Mutating a minibinder against an archaeal leucine-rich repeat protein

The target is a leucine-rich repeat domain-containing protein from a Thorarchaeota archaeon. Its binding site spans neighboring strands and the loops beside them.

Target sequence: MDQIILRYETATGLEKMTRVRTDESHINLEVRDIKTVDLLPLIWCTNLEGLSLSYNSLEQVDLSPLNRCPKLQGLWLSHNQLQSIDFSPLSKCSQLQEICLQHNDIKKMDVSGLFNCHSLEVLRFDDGVTLTADVFLKSIGNWPDLLVEYYDKILWRSNVDWGKPE

The starting design is a 68-residue minibinder: MSAEAKFYEALGLKLISKEEARALKPDPEYEDSDAEVYQFNDGSVYAISDDDADNYIEVQRAIREQRN

The target's strands present H26, N28, W76 and E98, and its loops present E30, V31, Y55, H79 and Q102. The binder lays its first helix across the strands, while its third helix and the preceding loop meet the target's loops. Each variant mutates the best binder so far, called the baseline. All structures and binding effects here are computed predictions, and none is a laboratory measurement.

The first variant, Q60N, seems in the predictions to bind more strongly than the starting design. In the third helix, the shorter amide keeps its hydrogen bonds to target N28 and E30 but stops packing against E30 and V31. Elsewhere, binder Y8 gains a hydrogen bond to target E30, while binder K6 loses one to target Q73. Asparagine may hold the same polar partners with less flexibility. Q60N enters the baseline.

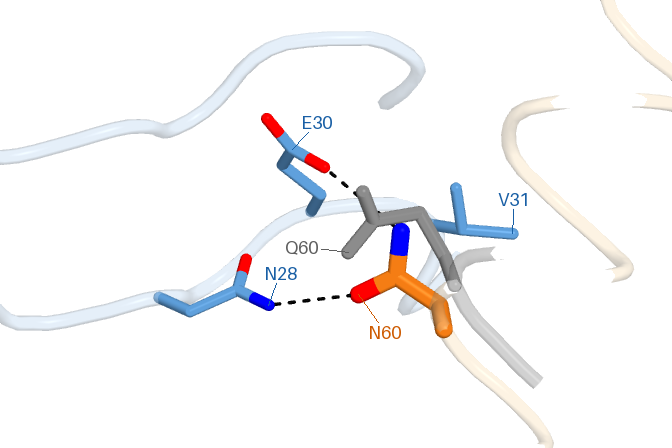
Q60N beside target N28, E30 and V31, with the old side chain in gray, the new one in orange and target residues in blue. In every panel, a dashed line is a polar contact in that particular model; the text goes by what most predictions agree on, which may be fewer bonds.

Against the baseline, D50S/E65R is predicted to make a far poorer binder. In the loop, serine preserves the backbone hydrogen bonds from position 50 to target Y55 and H79, but loses aspartate's bonds to target Q102 and H103. Position 65, in the third helix, has no steady contact in either form. The loop is the likelier cause, though the mutations are not separated.

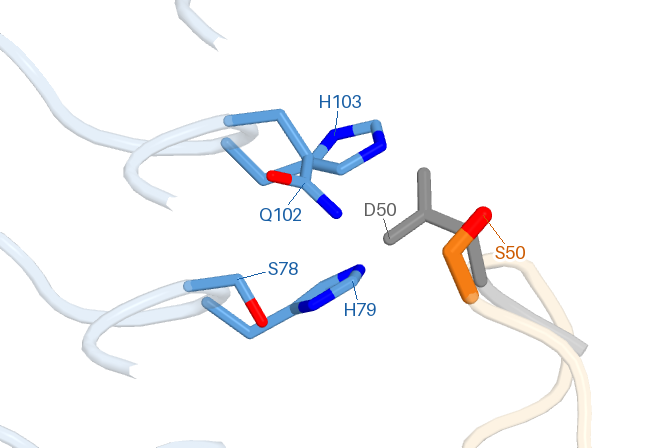
D50S with target S78, H79, Q102 and H103.

If F7L/A53I goes ahead, the baseline is expected to remain much the better binder. F7, in the first helix, lies against target H26, I27, N28, G50, S52 and W76, while A53, in the third, rests on target Y55. The variant cannot be placed reliably on the target. Leucine may underfill the broad strand surface, isoleucine may crowd the tyrosine, or both.

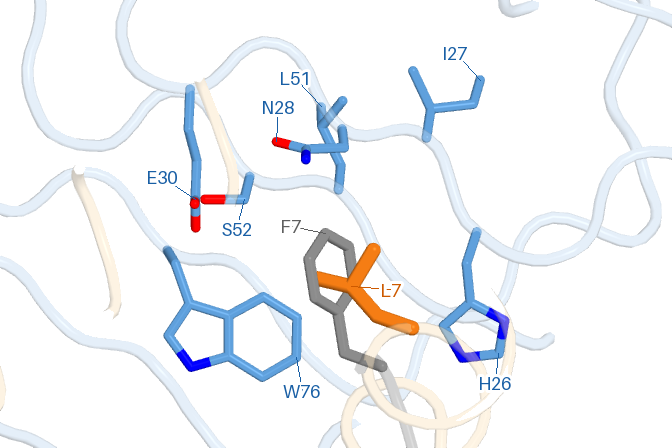
F7L, overlaid on the earlier pose, among target H26, N28, S52 and W76.

The F7D variant seems, by computation, to bind far more weakly than the baseline, and it too lacks a dependable binding mode. Here position 7 changes alone. A small carboxylate cannot cover the surface that the ring does, and burying its charge would probably be costly.

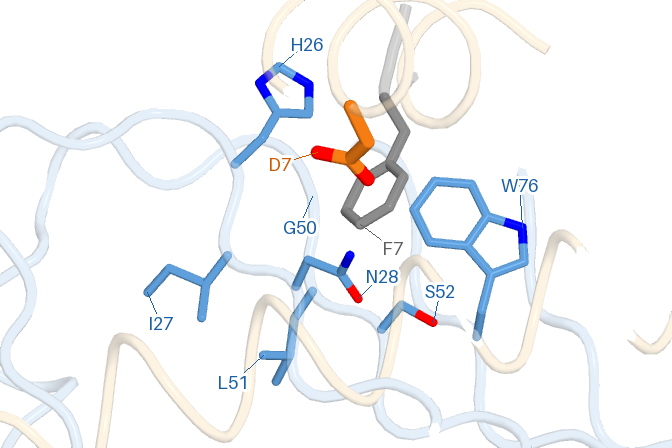
F7D, overlaid on the earlier pose, among target H26, N28, S52 and W76.

Y56A is predicted to leave a much poorer binder than the baseline. The tyrosine, in the third helix, packs against target E30 and Y55, and with alanine the binder's placement becomes uncertain. The ring plausibly braces this helix against the target's loops.

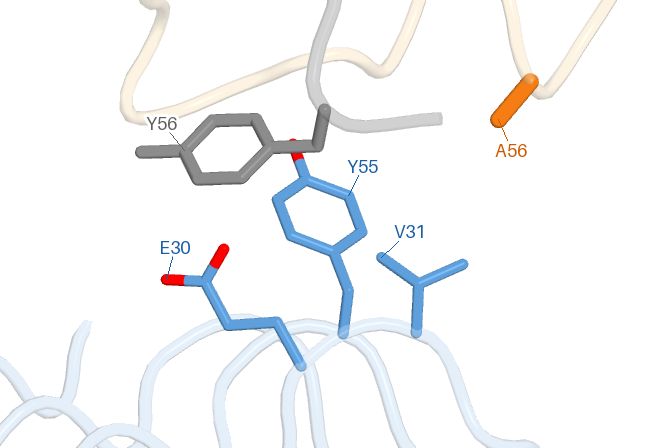
Y56A, overlaid on the earlier pose, near target E30, V31 and Y55.

With D50P, the baseline is expected to stay well ahead. Position 50 loses its hydrogen bonds to target Y55, H79, Q102 and H103, and merely packs against target R124. Proline has neither a polar side chain nor a backbone NH, and it restricts the loop's shape, all of which could undo this network.

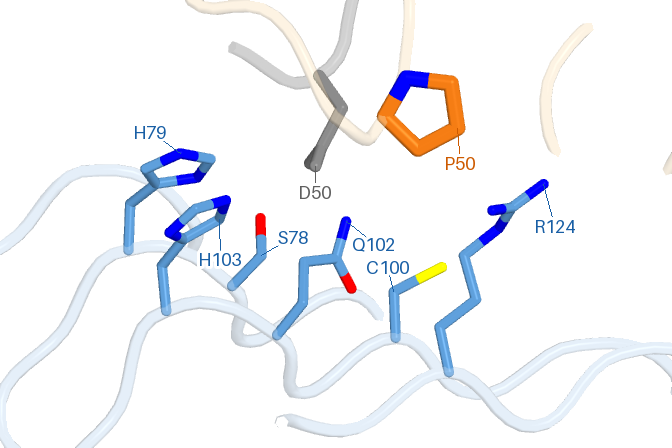
D50P with target H79, Q102, H103 and R124.

It seems from the modelling that Y56Q/N60Q binds far less strongly than the baseline. The variant removes the ring that packs on target E30 and Y55 and restores the longer amide beside target N28. No trustworthy arrangement emerges. Both changes are suspect, given the earlier results at these positions.

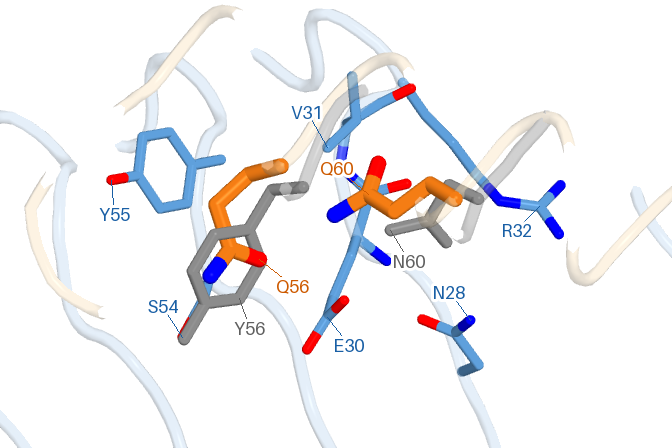
Y56Q/N60Q, overlaid on the earlier pose, near target N28, E30, V31 and Y55.

Against the baseline, E4R/L11Q is predicted to give a better binder. Both positions lie in the first helix. E4 sits near the like charge of target E98, whereas arginine forms a salt bridge with it and still packs on target W76. Glutamine at 11 keeps leucine's packing on target N28 and adds a hydrogen bond to it. Binder A53 also gains a backbone hydrogen bond to target Y55. Either mutation could explain the gain, and both enter the baseline.

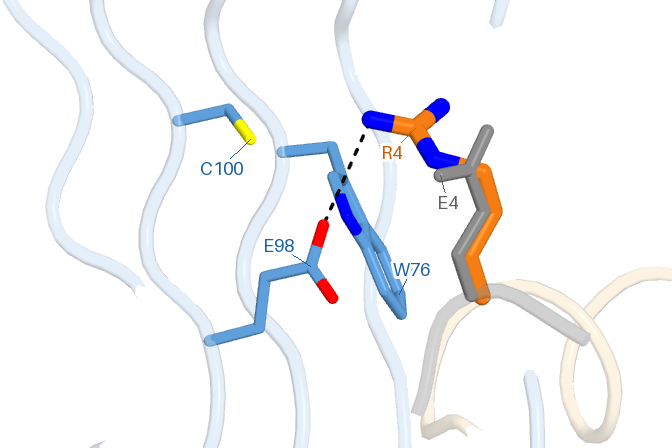
E4R with target W76, E98 and C100.

If A21G goes ahead, the new baseline is expected to be roughly matched. This position in the second helix has no steady target contact as alanine or glycine, so there is little at the interface to change. The baseline keeps alanine.

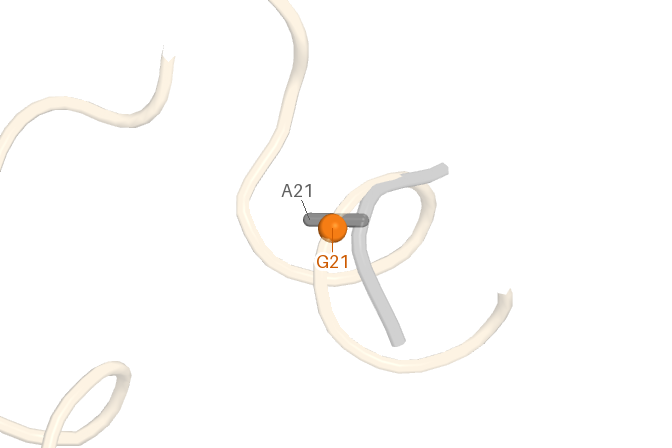
A21G, with no target residue close enough to be drawn.

The Q11Y/D50S variant appears in the predictions to bind less strongly than the baseline. Tyrosine still packs on target N28 and makes hydrogen bonds to the backbone of target H26 and N28. Serine at 50 retains a backbone bond to target H79, but gives up the backbone bond to target Y55 and the side-chain bonds to target S78, H79 and Q102. The thinner loop network may be responsible, although the tyrosine could contribute.

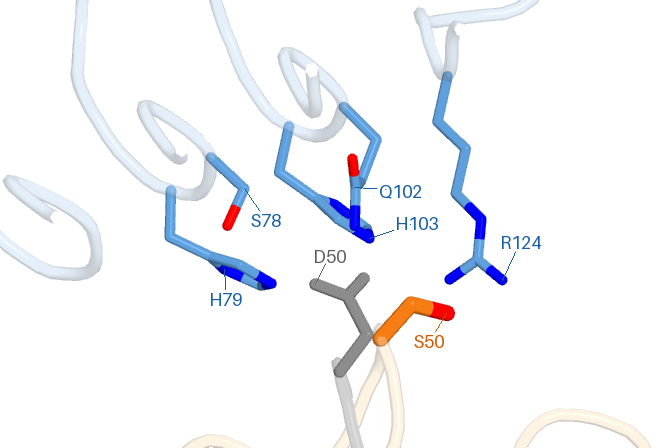
D50S with target S78, H79, Q102, H103 and R124.

Y56A, now made on the baseline containing R4 and Q11, is predicted to leave a poorer binder. Alanine touches target Y55 but no longer reaches target E30. Other contacts also go: binder Y8 with target E30, binder F7 with target I27, and a hydrogen bond from binder D50 to target H79. The penalty is smaller than before, perhaps because the revised first helix helps hold the binder in place.

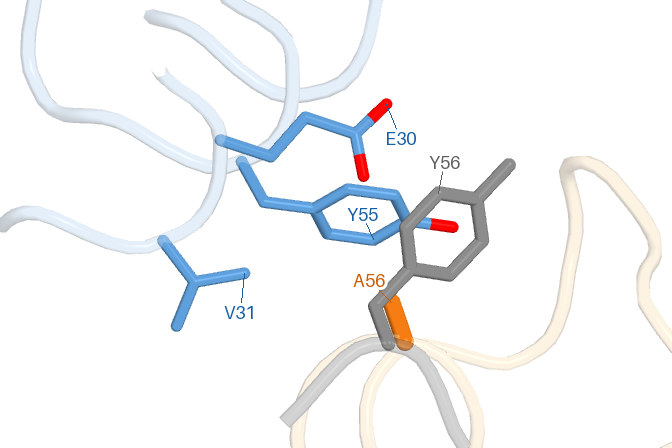
Y56A near target E30, V31 and Y55.

Should Q11Y/Y56A go ahead, the baseline is expected to remain the better binder. The tyrosine at 11 packs on target H26 and N28 and bonds to their backbone, but position 56 again loses target E30, as does binder Y8. Extra contact on the strands evidently does not make up for the missing ring at 56.

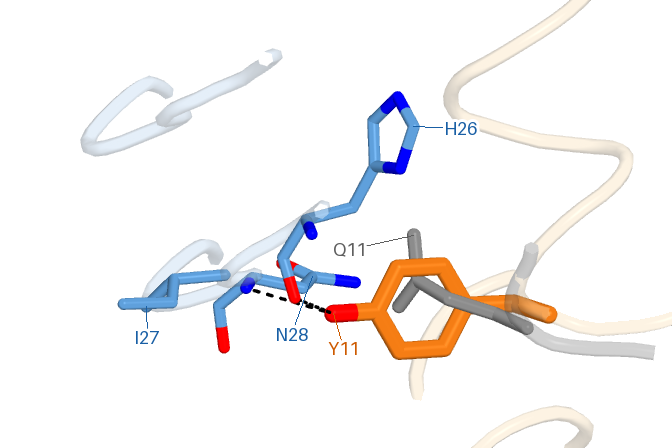
Q11Y with target H26, I27 and N28.

Q11T/R64A seems, in the model, to bind far more weakly than the baseline. Threonine loses glutamine's hold on target N28, presumably for lack of reach. In the third helix, alanine removes the hydrogen bonds from R64 to the backbone of target E30 and V31. It also removes a positive charge near target R32, but any relief appears to be outweighed. Neither loss can be blamed alone.

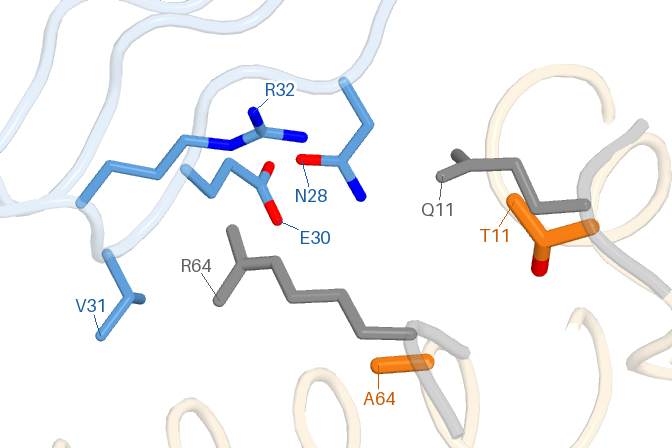
Q11T/R64A with target N28, E30, V31 and R32.

Against the baseline, A10S/D50S is predicted to make a poorer binder. Position 10, in the first helix, packs on target H26 as either residue. Serine at 50 makes a backbone bond to target Q102 and touches target R124, but loses the bonds to target Y55, S78 and H79. The contacts again point to the loop.

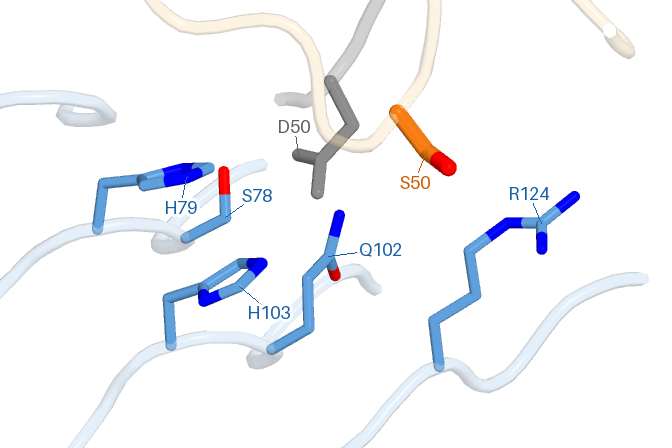
D50S with target S78, H79, Q102, H103 and R124.

If F7M/A53S goes ahead, the baseline is expected to bind far better than the variant. Methionine reaches target H26, S52 and W76 but misses I27, N28 and G50, suggesting that a flexible chain substitutes poorly for a flat ring. Serine at 53 still packs on target Y55 but loses the backbone bond to it, so it may share the blame.

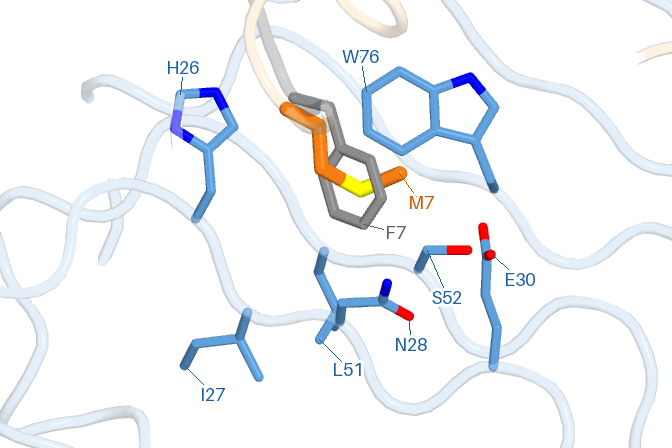
F7M among target H26, I27, N28, S52 and W76.

It seems that A53Y/Y56A binds much less strongly than the baseline in the predictions. The binder shifts on the target, leaving the new tyrosine without a steady partner and A56 only grazing target D152. Neither holds target Y55. A ring at 53 apparently cannot replace the ring at 56, and may be too bulky for the space alanine occupies.

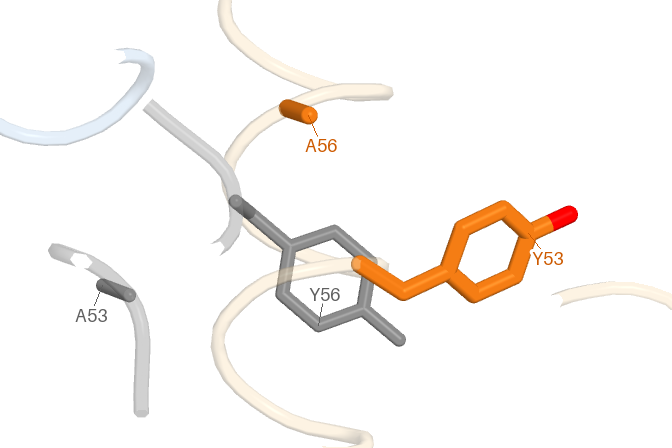
A53Y/Y56A, with the old binder overlaid on the new pose and no target residue close enough to be drawn.

A10S alone is predicted to leave binding about unchanged from the baseline. Serine keeps the packing on target H26, and although binder D50 loses some contact with target H79 and Q102, no clear penalty follows. This suggests that D50S drives the decline of A10S/D50S. The baseline keeps A10.

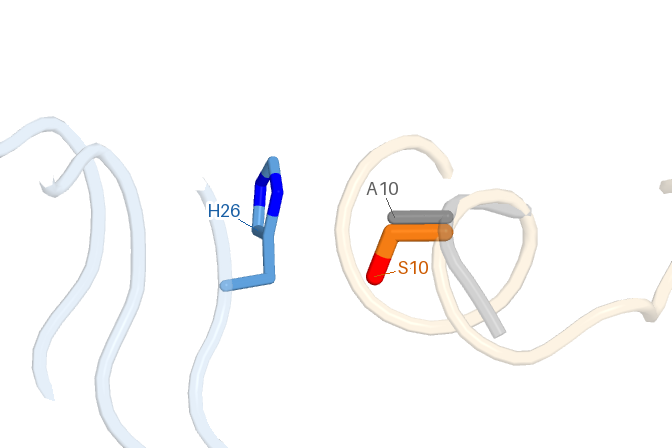
A10S beside target H26.

With Q11L/A53P, the baseline is expected to remain far stronger. Leucine packs on target N28 without the hydrogen bond. Proline only brushes target Y55 and Q102, and the backbone bond from position 53 to target Y55 disappears, as might be expected without an NH. Earlier baselines function with L11, which makes proline the stronger suspect, though it is never tried alone.

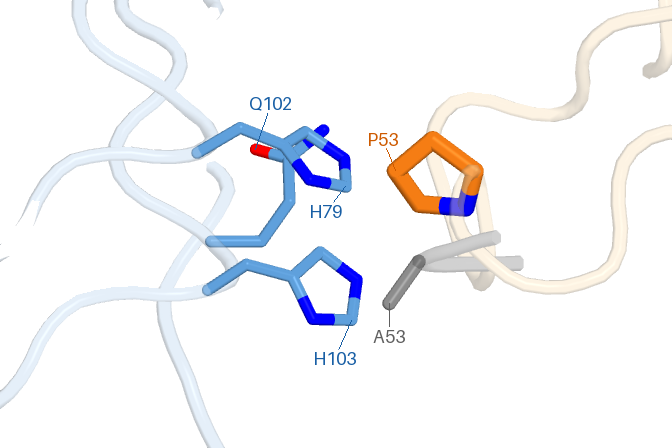
A53P, with the old binder overlaid on the new pose, near target H79, Q102 and H103.

The best design overall carries E4R/L11Q/Q60N. It is predicted to bind far better than the starting design, and its interface is modelled with confidence.

Final sequence: MSARAKFYEAQGLKLISKEEARALKPDPEYEDSDAEVYQFNDGSVYAISDDDADNYIEVNRAIREQRN

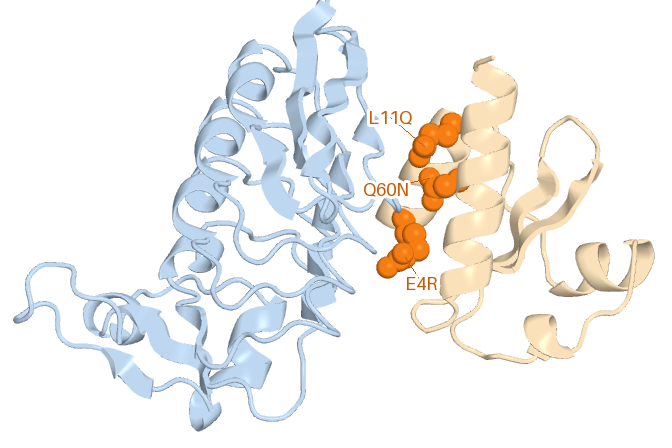
The final complex, with the target in pale blue, the binder in pale orange and the side chains that differ from the start as orange spheres.

On this target's strands, the predictions favor a broad aromatic side chain at binder position 7, spanning target H26 to W76. They favor a positive residue at 4 facing target E98 together with a long polar residue at 11 reaching target N28, a pair whose benefit is seen only jointly. Alanine or serine suits position 10.

At the target's loops, they favor aspartate at binder position 50 for the polar cluster around target H79 and Q102, a small alanine at 53 against target Y55, and tyrosine at 56 against target E30 and Y55. Asparagine is preferred to glutamine at 60, bridging target N28 and E30, and arginine at 64 appears worth keeping for its bonds to the target backbone.

The predictions argue against removing the ring at 7 or 56 and against serine or proline at 50. With less certainty, since these changes come only in pairs, they also discourage bulk or proline at 53 and short side chains at 11 and 64.